Nanobody variants against a bacterial ribbon-helix-helix antitoxin domain

The target is a ribbon-helix-helix domain protein, the antitoxin component of a bacterial toxin-antitoxin system. The binder is a 124-residue nanobody. Structures and binding effects here are all computational predictions; no experimental measurements were used. Residues are numbered sequentially along each chain.

Target sequence: MDKKKQMIEYMVQDLIEIISETQNLEYENAMNLLYNSEIYNKLLDIETGLYRESPAYVYGLLQDEFNFGHIIQAEM
Starting nanobody sequence: QVKLEESGGGLVQAGGSLRLSCAASERRLSLYLMAWFRQAPGAEREFVAVISILGTTTYYADSVKGRFTISRDNAKVTVYLQMNNLKREDTAVYFCAVGGIGTDVFSAEDYDYWGQGTQVTVSS

Predicted structure:
């Protein structure tokens, strides 16, 4: 229980760092981007198992959500 | 010092094939989506294809669907464009581009880094 929560916290820190570096965003803005994502909600749900994946993989999922969700909306 | 270097362009007969490559100079660009755009003389740069970081999501312009295939090799930080059944209207300078989270993938202006372009000329 505590181990899984800790792994999630480390993943969140890694993701914020990746967002901040790749988007040239201040830490607070990178945090807000992540916290407002559907991927973040799935990361908190231990049943998804995302906390066991690499930060690069989860970041790729986050990019899919943000970049391609707009495309899906535009086509509807 | 980000550099994107396209290669593989040239002159080809209609119906022929070409494979474009674009290598990124920095490993961190493997964490970017990668795209191809093209620009014919007197026209604006138009979207051709895009591939997600994981390689699981791709989109193509309607004019190239079924003929072009985008792929990427993250170990080499390289994006490819396999162009089959080329047509005269495919003649253009082809550019690779990379973008981050929130990039409007169809809008050239949203992409962060660009290559210098490689010429593709399709003769009849």
């Amino acid at each position: 229980m505590d181990k899984k929560k800790q792994m999630i916290e480390y993943m969140v820190q890694d993701l914020i760092e990746i967002i901040s570096e790749t988007q040239n965003l201040e830490y607070e803005n990178a945090m807000n981007l992540l916290y407002n994502s559907e991927i973040y909600n799935k990361l908190l749900d231990i049943e998804t198992g995302l906390y066991r994946e690499s930060p690069a993989y989860v970041y790729g999922l986050l990019q899919d959500e943000f970049n391609f969700g707009h495309i899906i909306q535009a086509e509807m | 010092q980000v550099k994107l270097e396209e290669s593989g362009g040239g002159l080809v007969q209609a119906g022929g094939s070409l494979r474009l490559s674009c290598a990124a100079s920095e490993r961190r660009l493997s964490l970017y989506l990668m795209a191809w755009f093209r620009q014919a003389p007197g026209a604006e740069r138009e979207f051709v294809a895009v591939i997600s970081i994981l390689g699981t999501t791709t989109y193509y312009a309607d004019s190239v669907k079924g003929r072009f295939t985008i792929s990427r090799d993250n170990a080499k930080v390289t994006v490819y464009l396999q162009m089959n059944n080329l047509k005269r209207e495919d003649t253009a300078v082809y550019f690779c581009a990379v973008g981050g989270i929130g990039t409007d993938v169809f809008s050239a202006e949203d992409y962060d880094y660009w290559g210098q372009g490689t010429q593709v000329t399709v003769s009849s």

In its predicted pose, the starting design lays all three CDRs against target helices. From CDR1, L31 contacts A56 and Y59, the Y32 side chain hydrogen-bonds to the backbone of T22, and L33 meets Q63 and N67. In CDR2, I53 and L54 cover Y57, Y59, G60, L61 and Q63, S52 hydrogen-bonds to D64, and T57 and Y59 reach F68. In CDR3, I101 sits among L33, Y59, L62, Q63 and F66, while the backbones of G100 and G102 hydrogen-bond to N67. This design is the first reference.

1. The first variant combines I53Y and T57R in CDR2 with G100N and V105L in CDR3. It is predicted to impair binding relative to the reference, which stays in place. In the reference, I53 contacts Y59, G60 and Q63, T57 touches F68, the G100 backbone bonds to N67 and V105 meets I71. None of the four new residues is placed reliably. Bulkier, more polar groups at 53 and 57 may suit these contacts poorly, but the four effects cannot be separated.

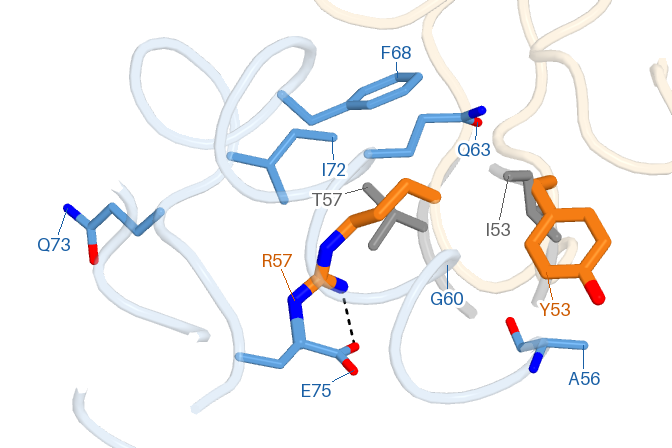
Close-up of I53Y and T57R, with the old side chains gray, the new ones orange and target residues, including G60, Q63 and F68, blue. Throughout, dashed lines are the polar contacts of just the one model drawn; a bond that most other predictions lack is treated as absent in the text.

2. This variant carries one mutation, G99S in CDR3. The modelled interaction gets weaker, and the reference is kept. G99 makes only slight contact with Q63, and S99 has no dependable position in the model. So little contact is at stake that the contacts do not explain the result; a side chain where glycine has none may disturb the loop.

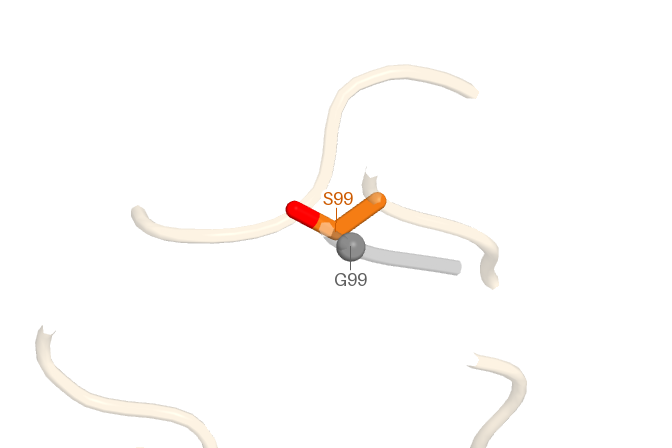
Close-up of G99S, with no target residue close enough to be drawn.

3. Here L54G, T57W and Y59L in CDR2 are joined by G100Y in CDR3. The variant is predicted to destabilize the complex by a large margin, so the reference does not change. L54 originally packs against Y57, G60 and L61, T57 against F68, and Y59 against F68 and I71, while the G100 backbone bonds to N67. The model is unsure of all four replacements. L54G removes a hydrophobic side chain from a largely hydrophobic contact, a plausible part of the loss, though not an isolated one.

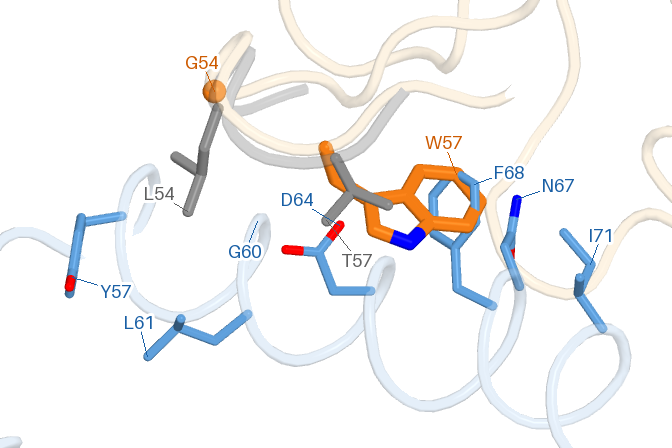
Close-up of L54G and T57W, laid onto the earlier design's pose, with target residues including Y57, L61 and F68.

4. The next variant is Y32R+L54V+Y59K+D104E, spanning all three CDRs. It is expected to hurt binding badly, and the reference stands. Y32 offers a side-chain hydrogen bond to the T22 backbone, L54 covers Y57, G60 and L61, and Y59 lies on F68 and I71; D104 has no steady target contact. The new residues have no trustworthy placement. Y59K puts a charge where an aromatic ring met hydrophobic residues, which may contribute, but the mutations are not tested apart.

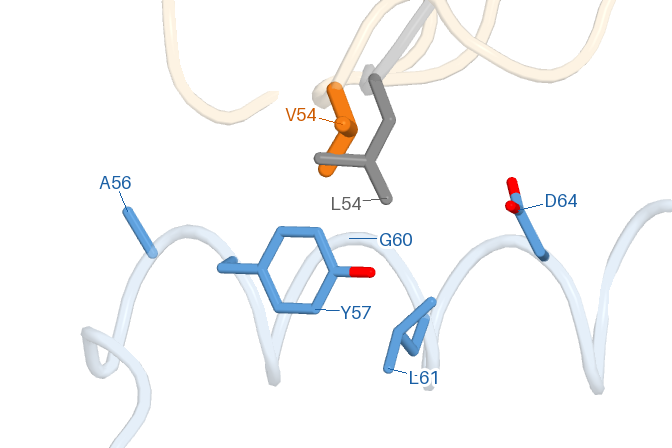
Close-up of L54V, with target residues including Y57, G60 and L61.

5. This variant pairs I53F in CDR2 with I101V in CDR3. The modelled interaction gets weaker, and the reference remains. I53 sits over Y59, G60 and Q63, and I101 fills a larger site formed by L33, Y59, L62, Q63 and F66. Neither F53 nor V101 is positioned with confidence. One side chain grows and the other shrinks, so either site may have lost its fit.

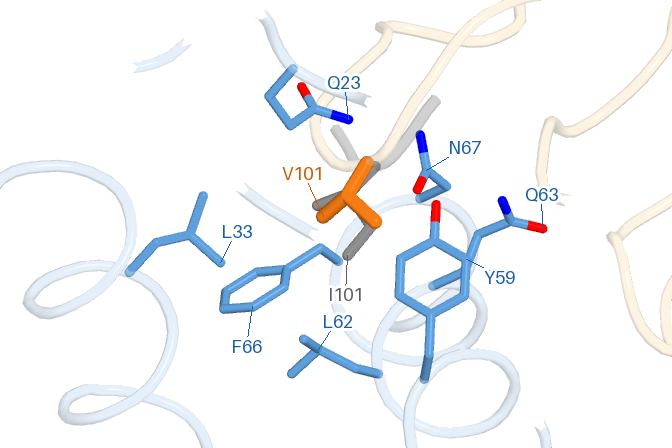
Close-up of I101V, with target residues including L33, L62 and F66.

6. I53W is the only mutation in this variant. It is predicted to impair binding severely, leaving the reference as it was. I53 contacts Y59, G60 and Q63 and its backbone hydrogen-bonds to Q63, whereas the pose of W53 cannot be relied on. With nothing else altered, the loss belongs to this substitution, and the much larger tryptophan is probably too big for the space isoleucine occupies.

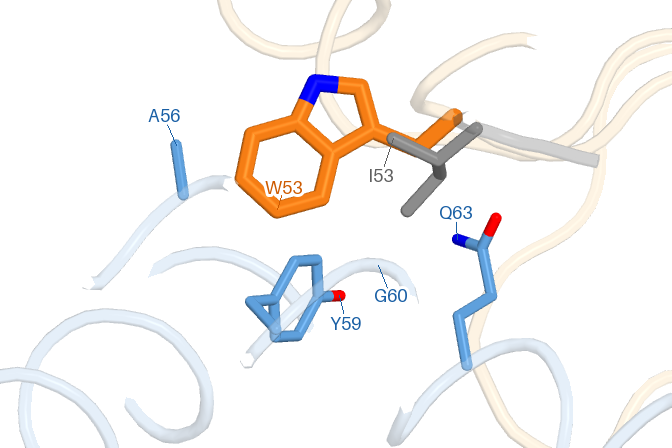
Close-up of I53W, with target residues including Y59, G60 and Q63.

7. S52G in CDR2 is combined with I101L in CDR3. The variant is predicted to stabilize the complex and becomes the new reference. G52 gives up the S52 hydrogen bond to D64 and keeps only light contact there, but T57 now hydrogen-bonds to D64. L101 still packs against L33, L62, Q63 and F66, no longer against Y59, and gains contact with Q23, including a backbone hydrogen bond. These gains may offset what S52 gives up, though the two mutations are not separated.

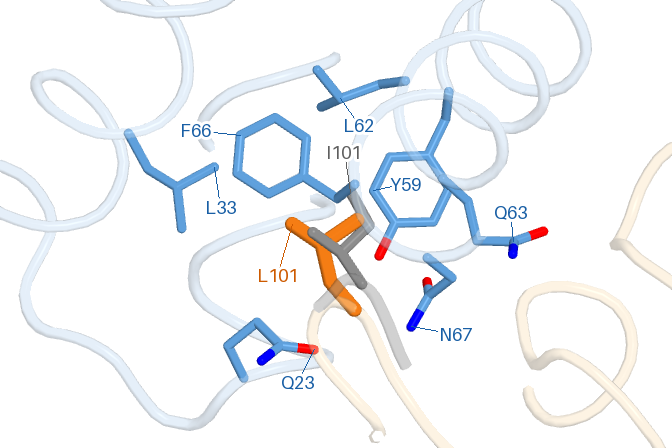
Close-up of I101L, with target residues including Q23, L33 and F66.

8. A single CDR3 mutation, T103I, defines this variant. It is expected to help binding, and it is carried forward as the reference. The T103 backbone hydrogen-bonds to N67; I103 has only light contact with that residue, while nearby V105 now packs against it. The direct contacts therefore do not account for the gain, although the more hydrophobic side chain may favour the loop's bound shape.

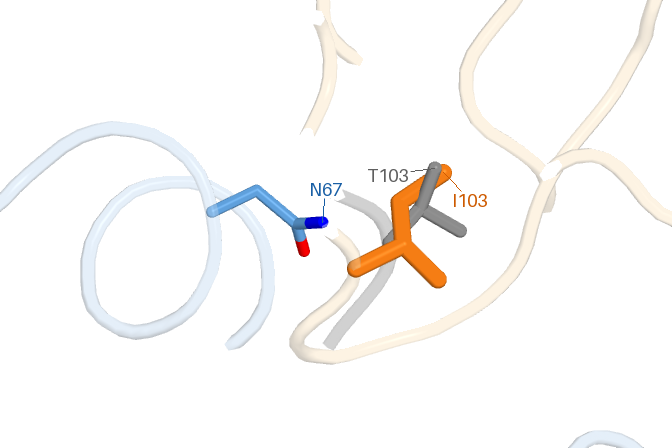
Close-up of T103I, with target residue N67.

9. This variant joins Y32F in CDR1 to G52N in CDR2. Predicted binding is essentially unchanged, and the reference is retained. F32 still packs against T22 but, lacking the hydroxyl, loses the side-chain hydrogen bond to its backbone. N52 gains a hydrogen bond to D64, where G52 had only faint contact. Elsewhere L31 loses A56 and L54 loses L61, so gains and losses may roughly cancel.

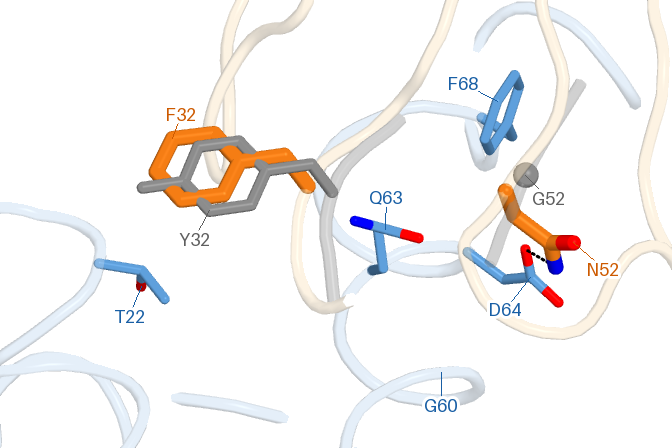
Close-up of G52N and Y32F, with target residues including T22 and D64.

10. T57I, in CDR2, is tested alone. The modelled interaction neither strengthens nor weakens appreciably, so the reference is not replaced. T57 packs against F68; I57 keeps that contact and adds D64. Around it, L33 swaps its packing on Q63 and N67 for a backbone hydrogen bond to Q63, and I53 loses its own. The added hydrophobic surface may be balanced by these shifts.

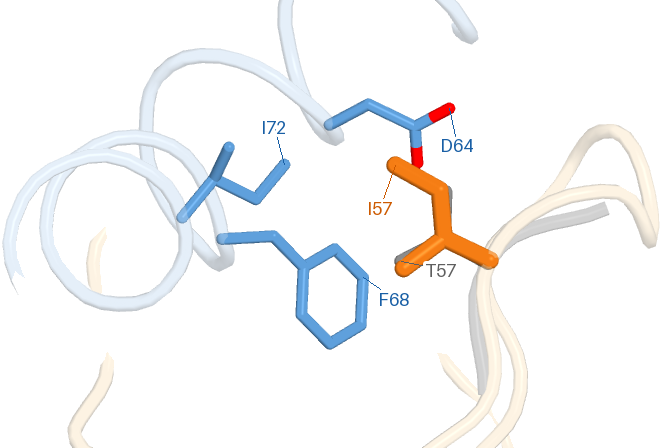
Close-up of T57I, with target residues D64, F68 and I72.

11. Y32F, G52N and T57I now appear together, with S107R added in CDR3. The variant is predicted to improve binding and becomes the reference. F32 keeps T22, N52 hydrogen-bonds to D64 and also packs against D64 and F68, and I57 reaches D64, F68 and I72. Residue 107 has no steady target contact before or after. The fuller CDR2 contacts may underlie the gain, but the share of each mutation, S107R included, is unresolved.

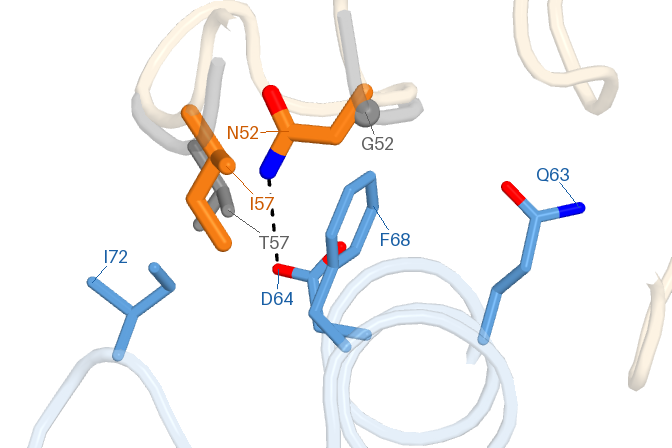
Close-up of T57I and G52N, with target residues including D64, F68 and I72.

12. This variant is L31Y+L54V+I57V+L101M. It is predicted to destabilize the complex strongly, and the reference is kept. Y31 actually gains contacts with I18 and T22, and M101 holds its site and adds Q63. In CDR2, however, V54 retains only Y57, losing G60 and L61, and V57 retains only F68, losing D64 and I72. The shorter valines may leave this region underfilled, though the four mutations are not isolated.

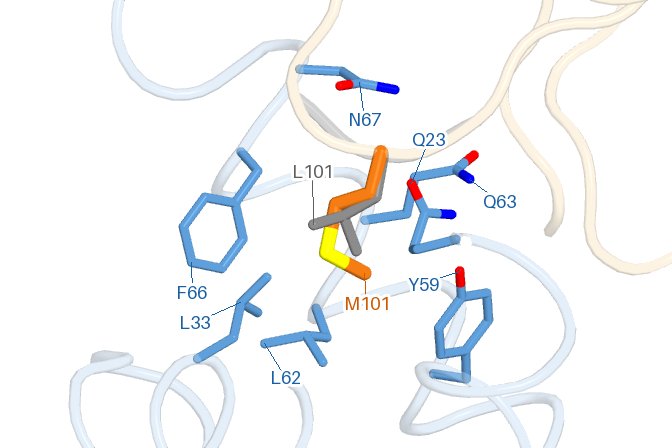
Close-up of L101M, with target residues including Q23, L33 and F66.

13. I57Y in CDR2 is paired with G102Q in CDR3. Predicted binding becomes much weaker, and the reference holds. Y57 keeps D64 and I72 but loses F68. Q102 preserves the backbone hydrogen bond to N67 and adds contact with F66. Tyrosine's larger, more polar side chain may fit poorly at 57, but an effect of Q102 cannot be excluded.

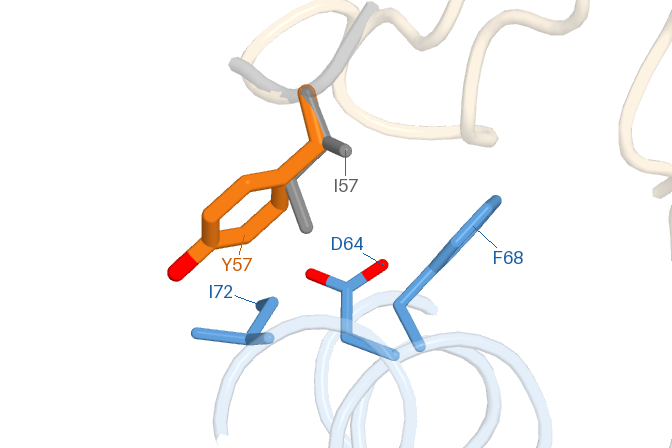
Close-up of I57Y, with target residues D64, F68 and I72.

14. L31I, in CDR1, is the sole mutation here. It is expected to hurt binding greatly, so the reference persists. L31 packs against A56 and Y59; I31 keeps Y59 but exchanges A56 for T22, while the binder's Y59 gains E75. Size and polarity hardly change, so side-chain shape is the likelier cause, yet these modest contact shifts do not fully explain so large a loss.

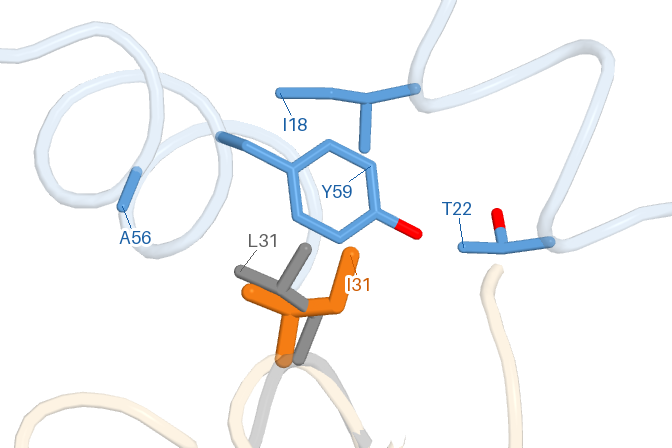
Close-up of L31I, with target residues including T22, A56 and Y59.

15. I57F is tested by itself. The modelled interaction gets far weaker, and the reference is unchanged. F57 keeps F68 and I72 but loses D64; the binder's Y59 also loses F68, and V105 loses N67. The larger aromatic ring may displace neighbouring binder residues.

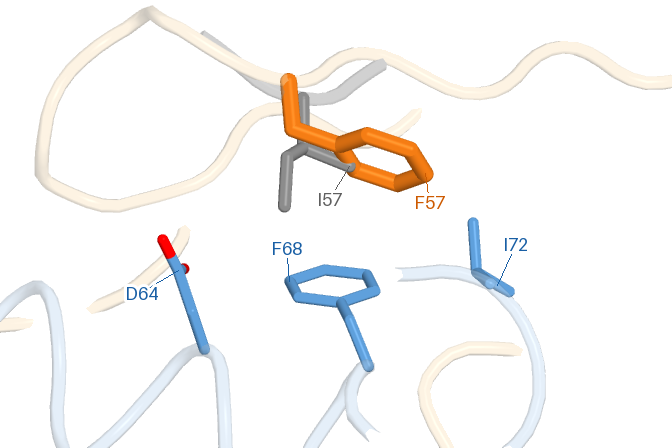
Close-up of I57F, with target residues D64, F68 and I72.

16. L31D and L33F in CDR1 are combined with L101G and I103L in CDR3. The variant is predicted to impair binding drastically, and the reference stays. L31 packs against A56 and Y59, and L101 against Q23, L33, Y59, L62 and F66; L33 contributes little, and the I103 backbone bonds to N67. No replacement is modelled with confidence. A charge at 31 and an absent side chain at 101 both remove hydrophobic contact, a probable but unseparated cause.

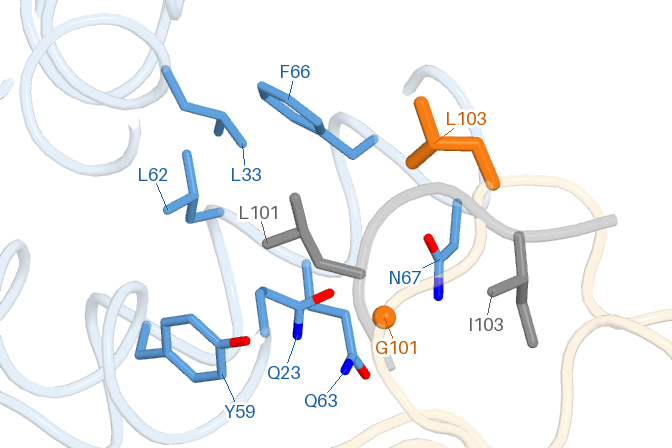
Close-up of L101G and I103L, laid onto the earlier design's pose, with target residues including L33, F66 and N67.

17. The last variant is F32L+L33I+N52T+I57R. It is predicted to destabilize the complex heavily and does not displace the reference. F32 packs against T22, N52 hydrogen-bonds to D64, and I57 covers D64, F68 and I72, while L33 makes only light contact. The new side chains all lack a reliable pose. Placing a charged arginine among I57's hydrophobic contacts may be costly, but the other mutations could matter too.

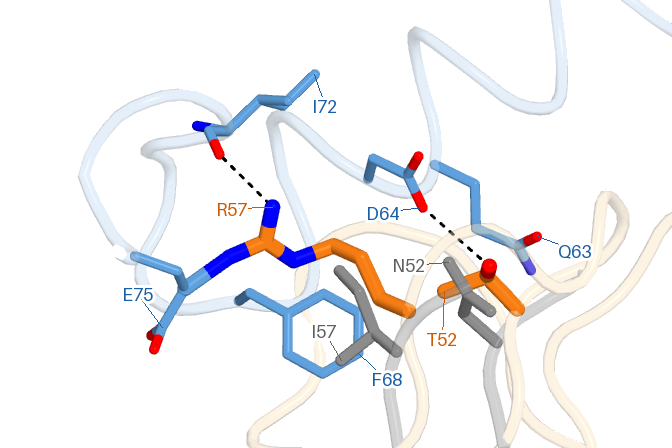
Close-up of I57R and N52T, with target residues including D64, F68 and I72.

The best design overall is the variant from paragraph 11. Relative to the start it carries Y32F, S52N, T57I, I101L, T103I and S107R, and its predicted binding is far stronger. The model is moderately confident of its interface.

Final nanobody sequence: QVKLEESGGGLVQAGGSLRLSCAASERRLSLFLMAWFRQAPGAEREFVAVINILGTITYYADSVKGRFTISRDNAKVTVYLQMNNLKREDTAVYFCAVGGLGIDVFRAEDYDYWGQGTQVTVSS

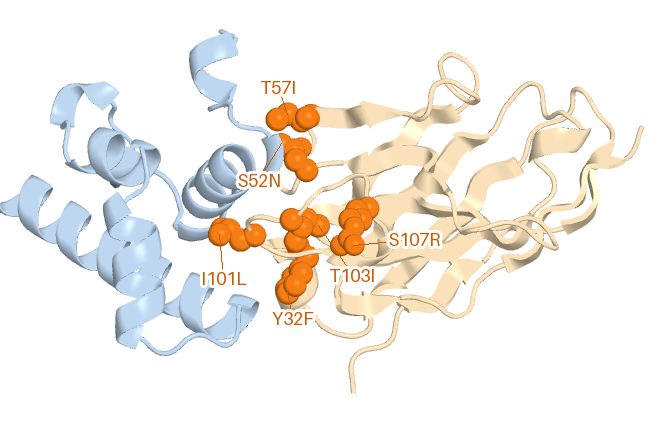
The whole final complex, with the target pale blue, the binder pale orange and the side chains that differ from the start shown as orange spheres.

This target presents a helical surface of hydrophobic and aromatic residues edged by polar Q23, Q63, D64 and N67. The predictions favour medium-sized hydrophobic side chains on it: leucine at 31, isoleucine at 53 and leucine at 101. The evidence is firmest where single mutations fail, as with L31I and I53W. At 57, isoleucine matches threonine when tested alone and belongs to the best design, whereas phenylalanine alone is strongly disfavoured; valine, tyrosine, tryptophan and arginine also fail there, but only in combinations. Leucine at 54 and tyrosine at 59 look worth keeping, with the same caveat. Asparagine at 52 suits D64, though its separate value is unknown. In CDR3, the predictions favour glycine at 99 and isoleucine over threonine at 103, and backbone hydrogen bonds to N67 from 100 and 102 recur in the best design. What to avoid, on this evidence, is oversized aromatics at 53 and 57 and, more tentatively, charge or lost side chains within the hydrophobic contacts.